# Design review: a minibinder against an AbiEii/AbiGii family nucleotidyl transferase

The target is a nucleotidyl transferase AbiEii/AbiGii toxin family protein from Pseudomonadota.

Target sequence: MSSNFALKIHALLCRPYLKGRDWYDFNWYVKHRVQPNLPHLQAALLQLGPWKNERITVDMDWLRHAMMEKIASVDWNEAAMDVERFLKPAEQQSLRLWRERFFESKVESLMRRG

Starting binder sequence: QEPETLEEAKAFFREHLPAFYEHAEKEGNFGFLLDFAEDLEEDPDLRDDGSESEAAFRARARRYRRIAKLLLRLAAAQ

Co-folded model of the target and the binder:
């Protein structure tokens, strides 16, 4: 599960367009206290995406910075609308919480557990 | 030329997915190569080379998946 979370984070950081499912799944992993496999994430980032020609060391500080920067760039209304049709009615209620500060708090929760 | 032996399959990944191969070898888990290949095959939007078509990217990912399965089968047979 930790390696699956790492690949979700890789997709979330590296996808060139907004996909609301990425953020729904991210929230699920954080809620369920899954820690990402950071060596796995680093390997993925070095193989594919905008960091593949860079020298990066992926630790929790790096991850915090990358996630906060990505969160600041997202249109959260669009992200919620993008995923809504794939969710059961009960699951759709959580979309009301989707905004920059909500996901920032999820990143902080992830950091406190590492 | 397609890999047929365990060493050929390992050499393939050292060349084509060097960072992931190093990670899988260090952890003693070549299943990581299969997991990555399946992720790429299911998500062609991760393509970062504009000269490679979506179809070509998927074909490359399928080739990785096939060779990863071969590697795992050969490693289990020793």
């Amino acid at each position: 599960m930790s390696s699956n979370f790492a690949l979700k984070i890789h997709a979330l950081l590296c996808r060139p367009y907004l996909k609301g499912r990425d953020w729904y799944d991210f929230n699920w992993y954080v809620k369920h206290r899954v820690q990402p496999n950071l060596p796995h994430l680093q390997a993925a980032l070095l193989q594919l995406g905008p960091w593949k020609n860079e020298r990066i060391t992926v630790d929790m500080d790096w991850l915090r910075h990358a996630m906060m920067e990505k969160i600041a760039s997202v249109d959260w209304n669009e992200a919620a609308m993008d995923v809504e049709r794939f969710l059961k009615p009960a699951e759709q209620q959580s979309l009301r919480l989707w905004r920059e500060r909500f996901f920032e708090s999820k990143v902080e929760s992830l950091m406190r557990r590492g | 030329q397609e890999p047929e032996t365990l060493e050929e399959a390992k050499a393939f990944f050292r060349e084509h997915l060097p960072a992931f191969y190093e990670h899988a070898e260090k952890e003693g888990n070549f299943g990581f190569l299969l997991d990555f290949a399946e992720d790429l095959e299911e998500d062609p939007d991760l393509r970062d080379d504009g000269s490679e078509s979506e179809a070509a990217f998927r074909a490359r990912a399928r080739r990785y998946r096939r060779i990863a399965k071969l590697l795992l089968r050969l490693a289990a047979a020793q």

All structures and binding outcomes here are computed predictions, not measurements.

## 1. F20I and F32L

The starting design is the first template, the best design so far, on which swaps are made. Its F20, in helix 2, packs against target H40, A43 and A44, and its F32, in helix 3, against target H40.

Predicted binding after F20I and F32L is weaker. The variant has no reliable pose. Lost aromatic packing may be responsible, but neither swap can be singled out.

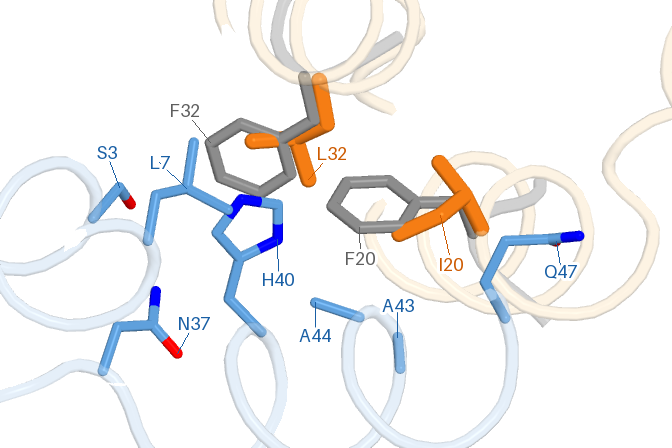
F20I and F32L near target H40, A43 and A44, with old side chains gray, new ones orange and target residues blue. Throughout, dashed lines are the polar contacts of just the one model drawn; the text goes by what most predictions agree on, which may be fewer bonds.

## 2. L17P and F32L

Binder L17, in the loop before helix 2, touches target Q47, while binder F32 rests on target H40.

Introduced into the template, L17P and F32L produce a large loss in predicted binding. No dependable pose emerges. Proline restricts the backbone and may distort the loop, although F32L could share the blame.

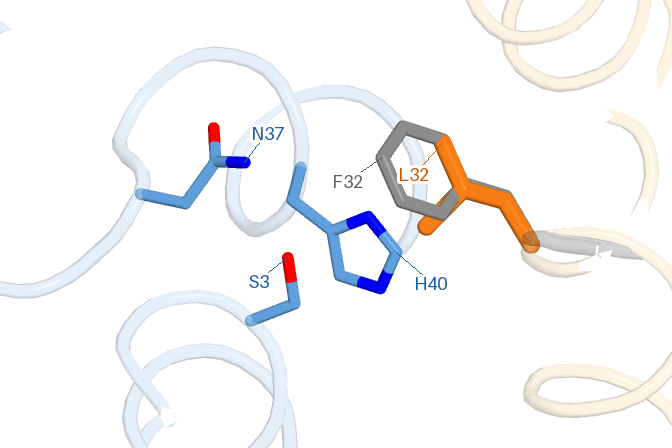
F32L near target S3, N37 and H40, with the variant overlaid on the template's pose.

## 3. L17F and D39H

Binder L17 lies against target Q47, and binder D39, in helix 3, against target L7.

The binder is modified through L17F and D39H, and its predicted affinity rises sharply. This variant becomes the template. F17 still touches target Q47, which gains a hydrogen bond to the backbone of binder H16. H39 keeps target L7 and hydrogen-bonds to target H10, while binder D45 gains a salt bridge to target R15. Histidine plausibly suits a leucine neighbour better than a carboxylate does, though either swap could drive the gain.

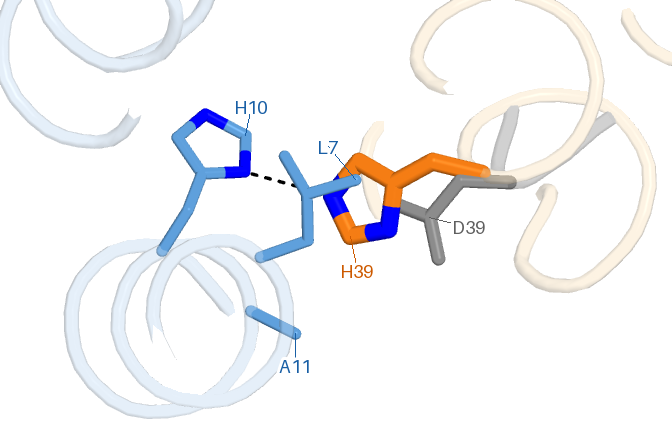
D39H beside target L7, H10 and A11.

## 4. E42R and D43Y

Binder E42, in helix 3, has no lasting target contact. D43, in the following loop, forms a salt bridge with target R15.

Relative to the template, modelled affinity following E42R and D43Y increases, and both are carried forward. R42 also lacks a steady partner. Y43 hydrogen-bonds to target K8 and lies against A11 and R15, while binder D45 and L46 gain packing with target R15. The ring may seat the loop more closely, but a charge effect from R42 remains possible.

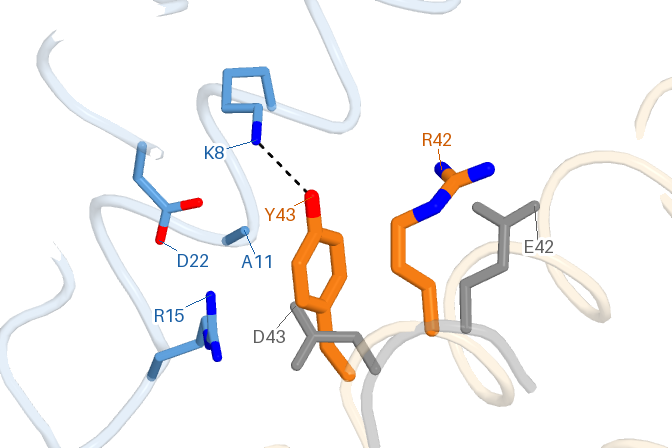
D43Y and E42R with target K8, A11, R15 and D22.

## 5. F20I

Binder F20 contacts target H40, A43 and A44, and its backbone now hydrogen-bonds to target Q47.

Introducing F20I increases the binder's computed affinity, giving a new template. I20 keeps the backbone bond and packs against target A43 and Q47. Binder E27 replaces H23 in hydrogen-bonding to target H40, and binder F32 reaches target S3 and L7. The smaller side chain may let the helices settle better. The loss in step 1 therefore probably reflects F32L or the different template.

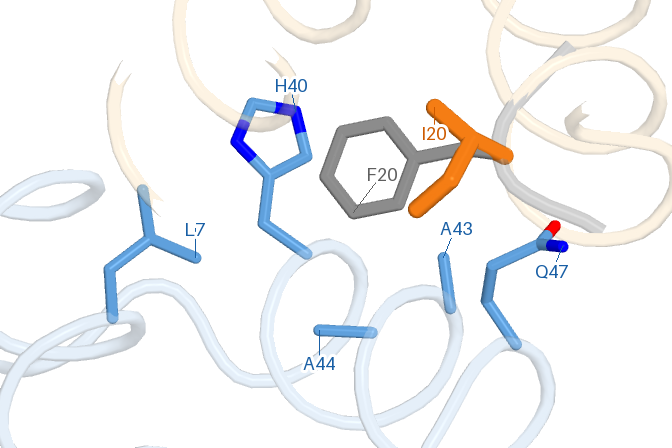
F20I among target H40, A43, A44 and Q47.

## 6. I20K

Binder I20 sits against target A43 and Q47, with its backbone bonded to the latter.

For the modelled complex, I20K is a strongly affinity-reducing change. The binder can no longer be placed with confidence. A likely reason is the cost of burying a charge by the target's alanines, which accommodate both phenylalanine and isoleucine.

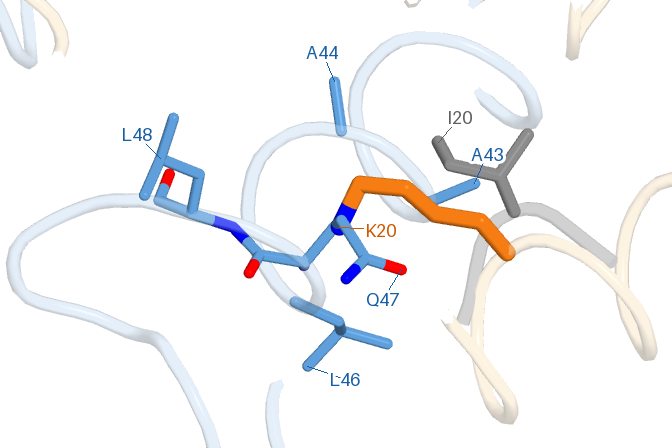
I20K near target A43, A44 and Q47, with the variant overlaid on the template's pose.

## 7. P18L and D45Y

Binder P18, in helix 2, only grazes target Q47. Binder D45 packs along the target's R15, P16 and Y17 loop and forms a salt bridge with R15.

Predicted binding after P18L and D45Y is much weaker. The L18 backbone hydrogen-bonds to target Q47. Y45 shifts toward target H10, A11, C14 and L48, hydrogen-bonding to H10 and the A11 backbone. The salt bridge disappears, as does the bond from binder H39 to target H10. These losses may outweigh the new contacts, though P18L could also contribute.

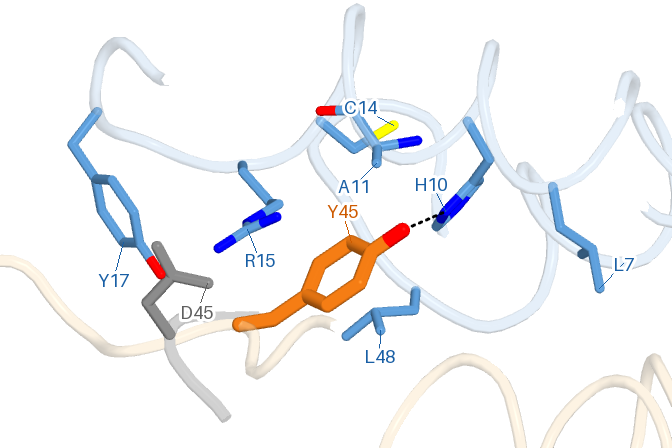
D45Y with target H10, A11, C14, R15 and Y17.

## 8. F17Y and F32W

Binder F17 touches target Q47, and binder F32 spans target S3, L7 and H40.

Placed in the template, F17Y and F32W produce a loss in computed binding. Y17 retains target Q47, while W32 keeps target L7 and H40 but loses S3. Binder H23 regains its hydrogen bond to target H40. These modest shifts do not clearly explain the loss.

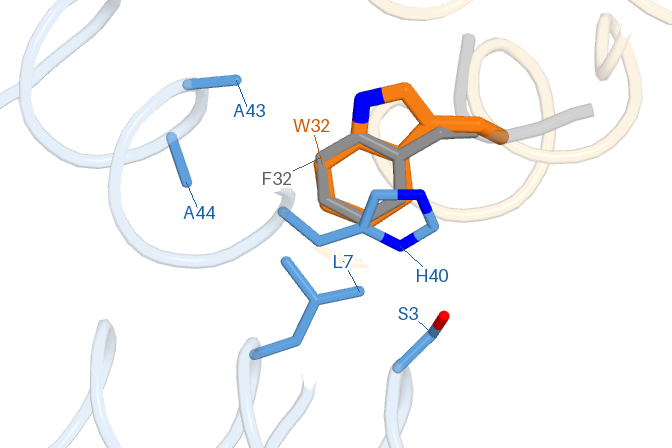
F32W beside target S3, L7 and H40.

## 9. E27D

Binder E27, in helix 2, hydrogen-bonds to target H40.

The side chain is shortened through E27D, and predicted affinity holds roughly steady. The template keeps E27. D27 makes no persistent target contact, which suggests that the bond is worth little, perhaps because water readily replaces it.

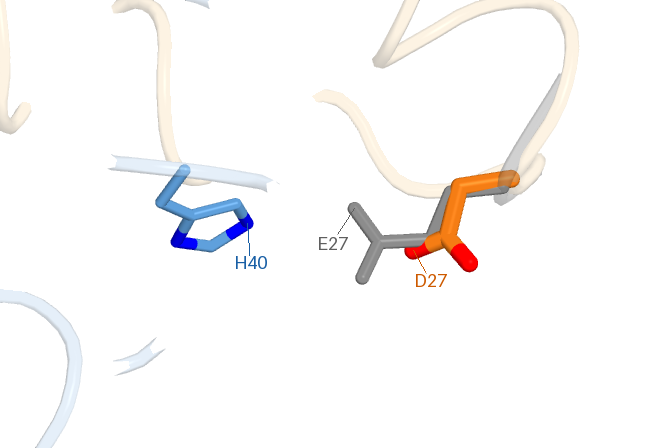
E27D near target H40.

## 10. D45I

Binder D45 pairs with the charge of target R15 and also touches target P16 and Y17.

Against the template, expected affinity following D45I decreases steeply. I45 leaves the target's R15 loop for C14 and L48. The backbone of binder P44 gains hydrogen bonds to target R15 and Y17, but binder F32 loses target S3 and L7. This lone swap suggests that hydrophobic packing cannot replace the aspartate's charge pairing and fit.

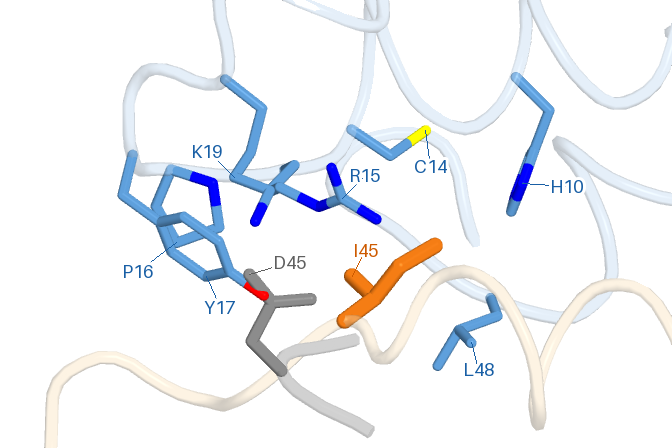
D45I with target C14, R15, P16, Y17 and L48.

## 11. E27Q

Binder E27, the hydrogen-bond partner of target H40, is swapped for a neutral residue of similar length.

Introducing E27Q leaves modelled affinity essentially unchanged, and the template stays. Q27 finds no stable partner on the target. As in step 9, the bond to target H40 appears dispensable.

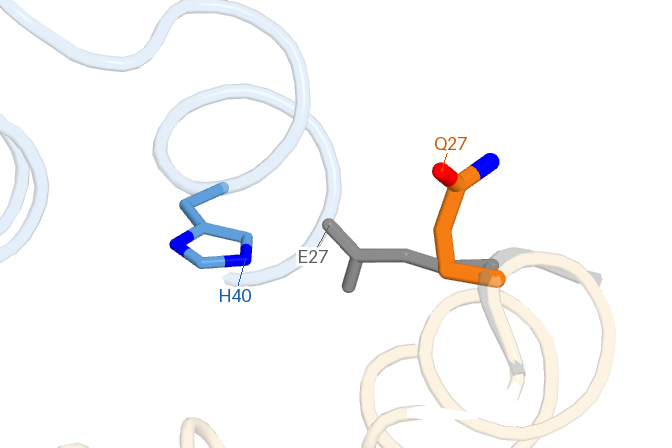
E27Q near target H40.

## 12. F36M and D45E

Binder F36, in helix 3, covers target A44 and Q47. Binder D45 lies along target R15, P16 and Y17.

In the predicted complex, F36M with D45E is a strongly affinity-reducing change. M36 keeps target A44 but loses Q47. E45 preserves the salt bridge and hydrogen-bonds to target Y17, but loses target P16. Binder F32 also leaves target S3 and L7. The missing ring, the longer acid or both may disturb the fit.

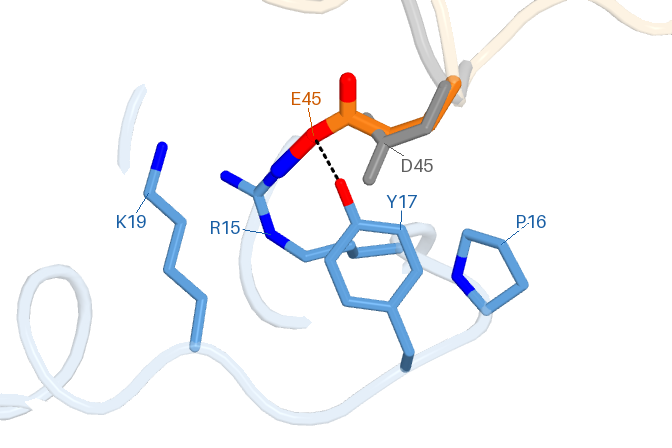
D45E beside target R15, P16 and Y17.

## 13. D45F

Binder D45, with its salt bridge to target R15 and packing against P16 and Y17, gives way to an aromatic ring.

Computed binding after D45F is weaker. F45 contacts target H10, C14, R15 and L48, while binder L46 loses target H10 and C14. The ring seems to displace its neighbour as well as forfeiting the salt bridge. Its remaining contact with target R15 may explain why it costs less than isoleucine.

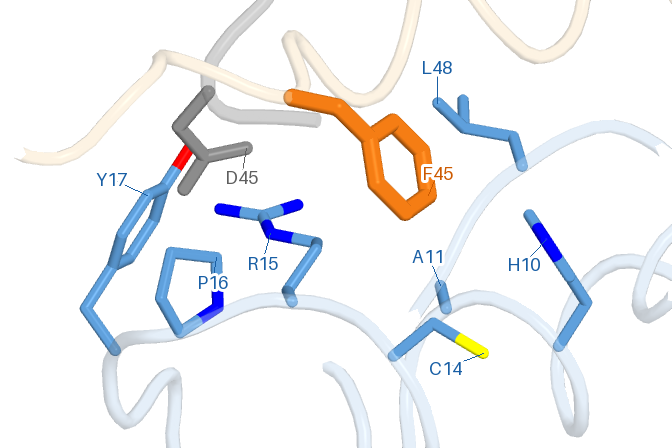
D45F among target H10, C14, R15 and L48.

## 14. H39L

In the template, binder H39 nestles against target L7, H10 and A11 and hydrogen-bonds to H10.

Introduced alone, H39L produces a large loss in predicted binding. L39 touches only target L7, and binder L46 also loses target H10. Leucine's side chain cannot hydrogen-bond, so histidine's polar ring probably matters here. That supports a role for D39H in step 3.

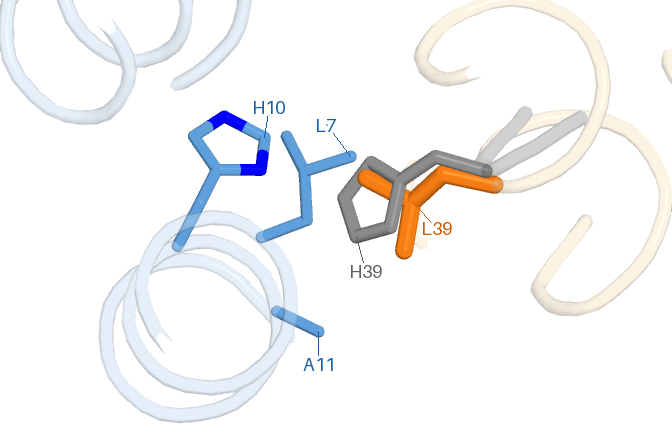
H39L beside target L7, H10 and A11.

## 15. A19T and Y43D

Binder A19, in helix 2, touches target L46 and Q47, with a backbone hydrogen bond to Q47. Binder Y43 bonds to target K8 and covers A11 and R15.

The binder is modified through A19T and Y43D, and its predicted affinity falls. T19 adds hydrogen bonds to target Q47 and the A43 backbone, but binder I20 loses its backbone bond to Q47. D43 trades the tyrosine's contacts for a salt bridge to target R15. The result agrees with step 4, although crowding by threonine could also explain it.

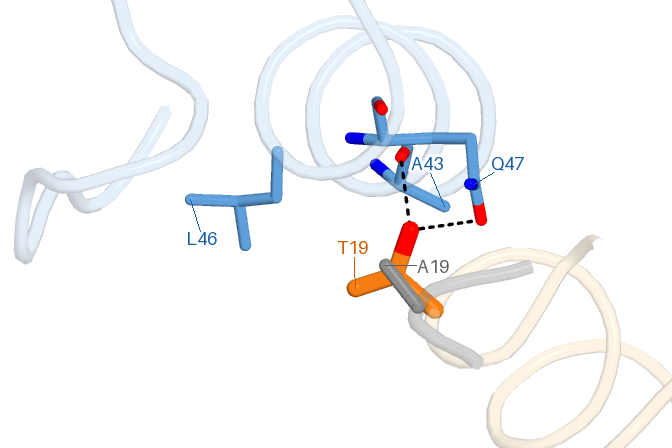
A19T with target A43, L46 and Q47.

## 16. F17L and D45E

Binder F17 rests on target Q47, and binder D45 on target R15, P16 and Y17.

With the template as reference, modelled affinity following F17L and D45E decreases. L17 still meets target Q47. E45 keeps the salt bridge but again loses target P16, and binder F32 again leaves target S3 and L7. This repeat of step 12 suggests that the longer acid shifts the binder, although D45E is never tested alone.

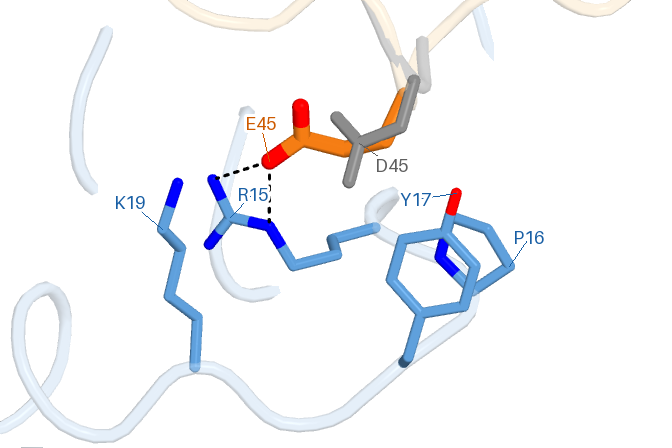
D45E near target R15, P16, Y17 and K19.

## The final design and what the target wants

The best design overall is the template from step 5, carrying L17F, F20I, D39H, E42R and D43Y. It has a confidently modelled interface and is predicted to bind far better than the start.

Final binder sequence: QEPETLEEAKAFFREHFPAIYEHAEKEGNFGFLLDFAEHLERYPDLRDDGSESEAAFRARARRYRRIAKLLLRLAAAQ

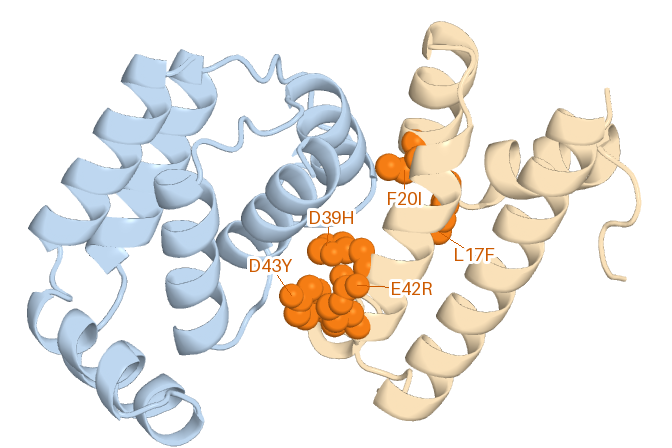
The final complex, with the target pale blue, the binder pale orange and side chains that differ from the start as orange spheres.

Along the target helix bearing H40, A43, A44 and Q47, the predictions favor nonpolar packing, with binder backbone hydrogen bonds to Q47 from positions 16, 19 and 20. At binder position 20, isoleucine does better than phenylalanine, and lysine does very poorly. Binder F17, P18, A19, F32 and F36 are worth keeping, though the evidence comes only from paired swaps. Binder position 27 tolerates aspartate or glutamine.

From target L7 to Y17, the predictions favor specific polar partners. The clearest are binder H39, bonded to target H10, and binder D45, paired with target R15. Binder Y43 also appears useful against target K8, A11 and R15, although its gain comes together with E42R.

The predictions argue against a positive charge at binder position 20, leucine at 39, and hydrophobic or aromatic residues at 45, where even glutamate is suspect. New contacts deserve caution whenever they displace these established ones.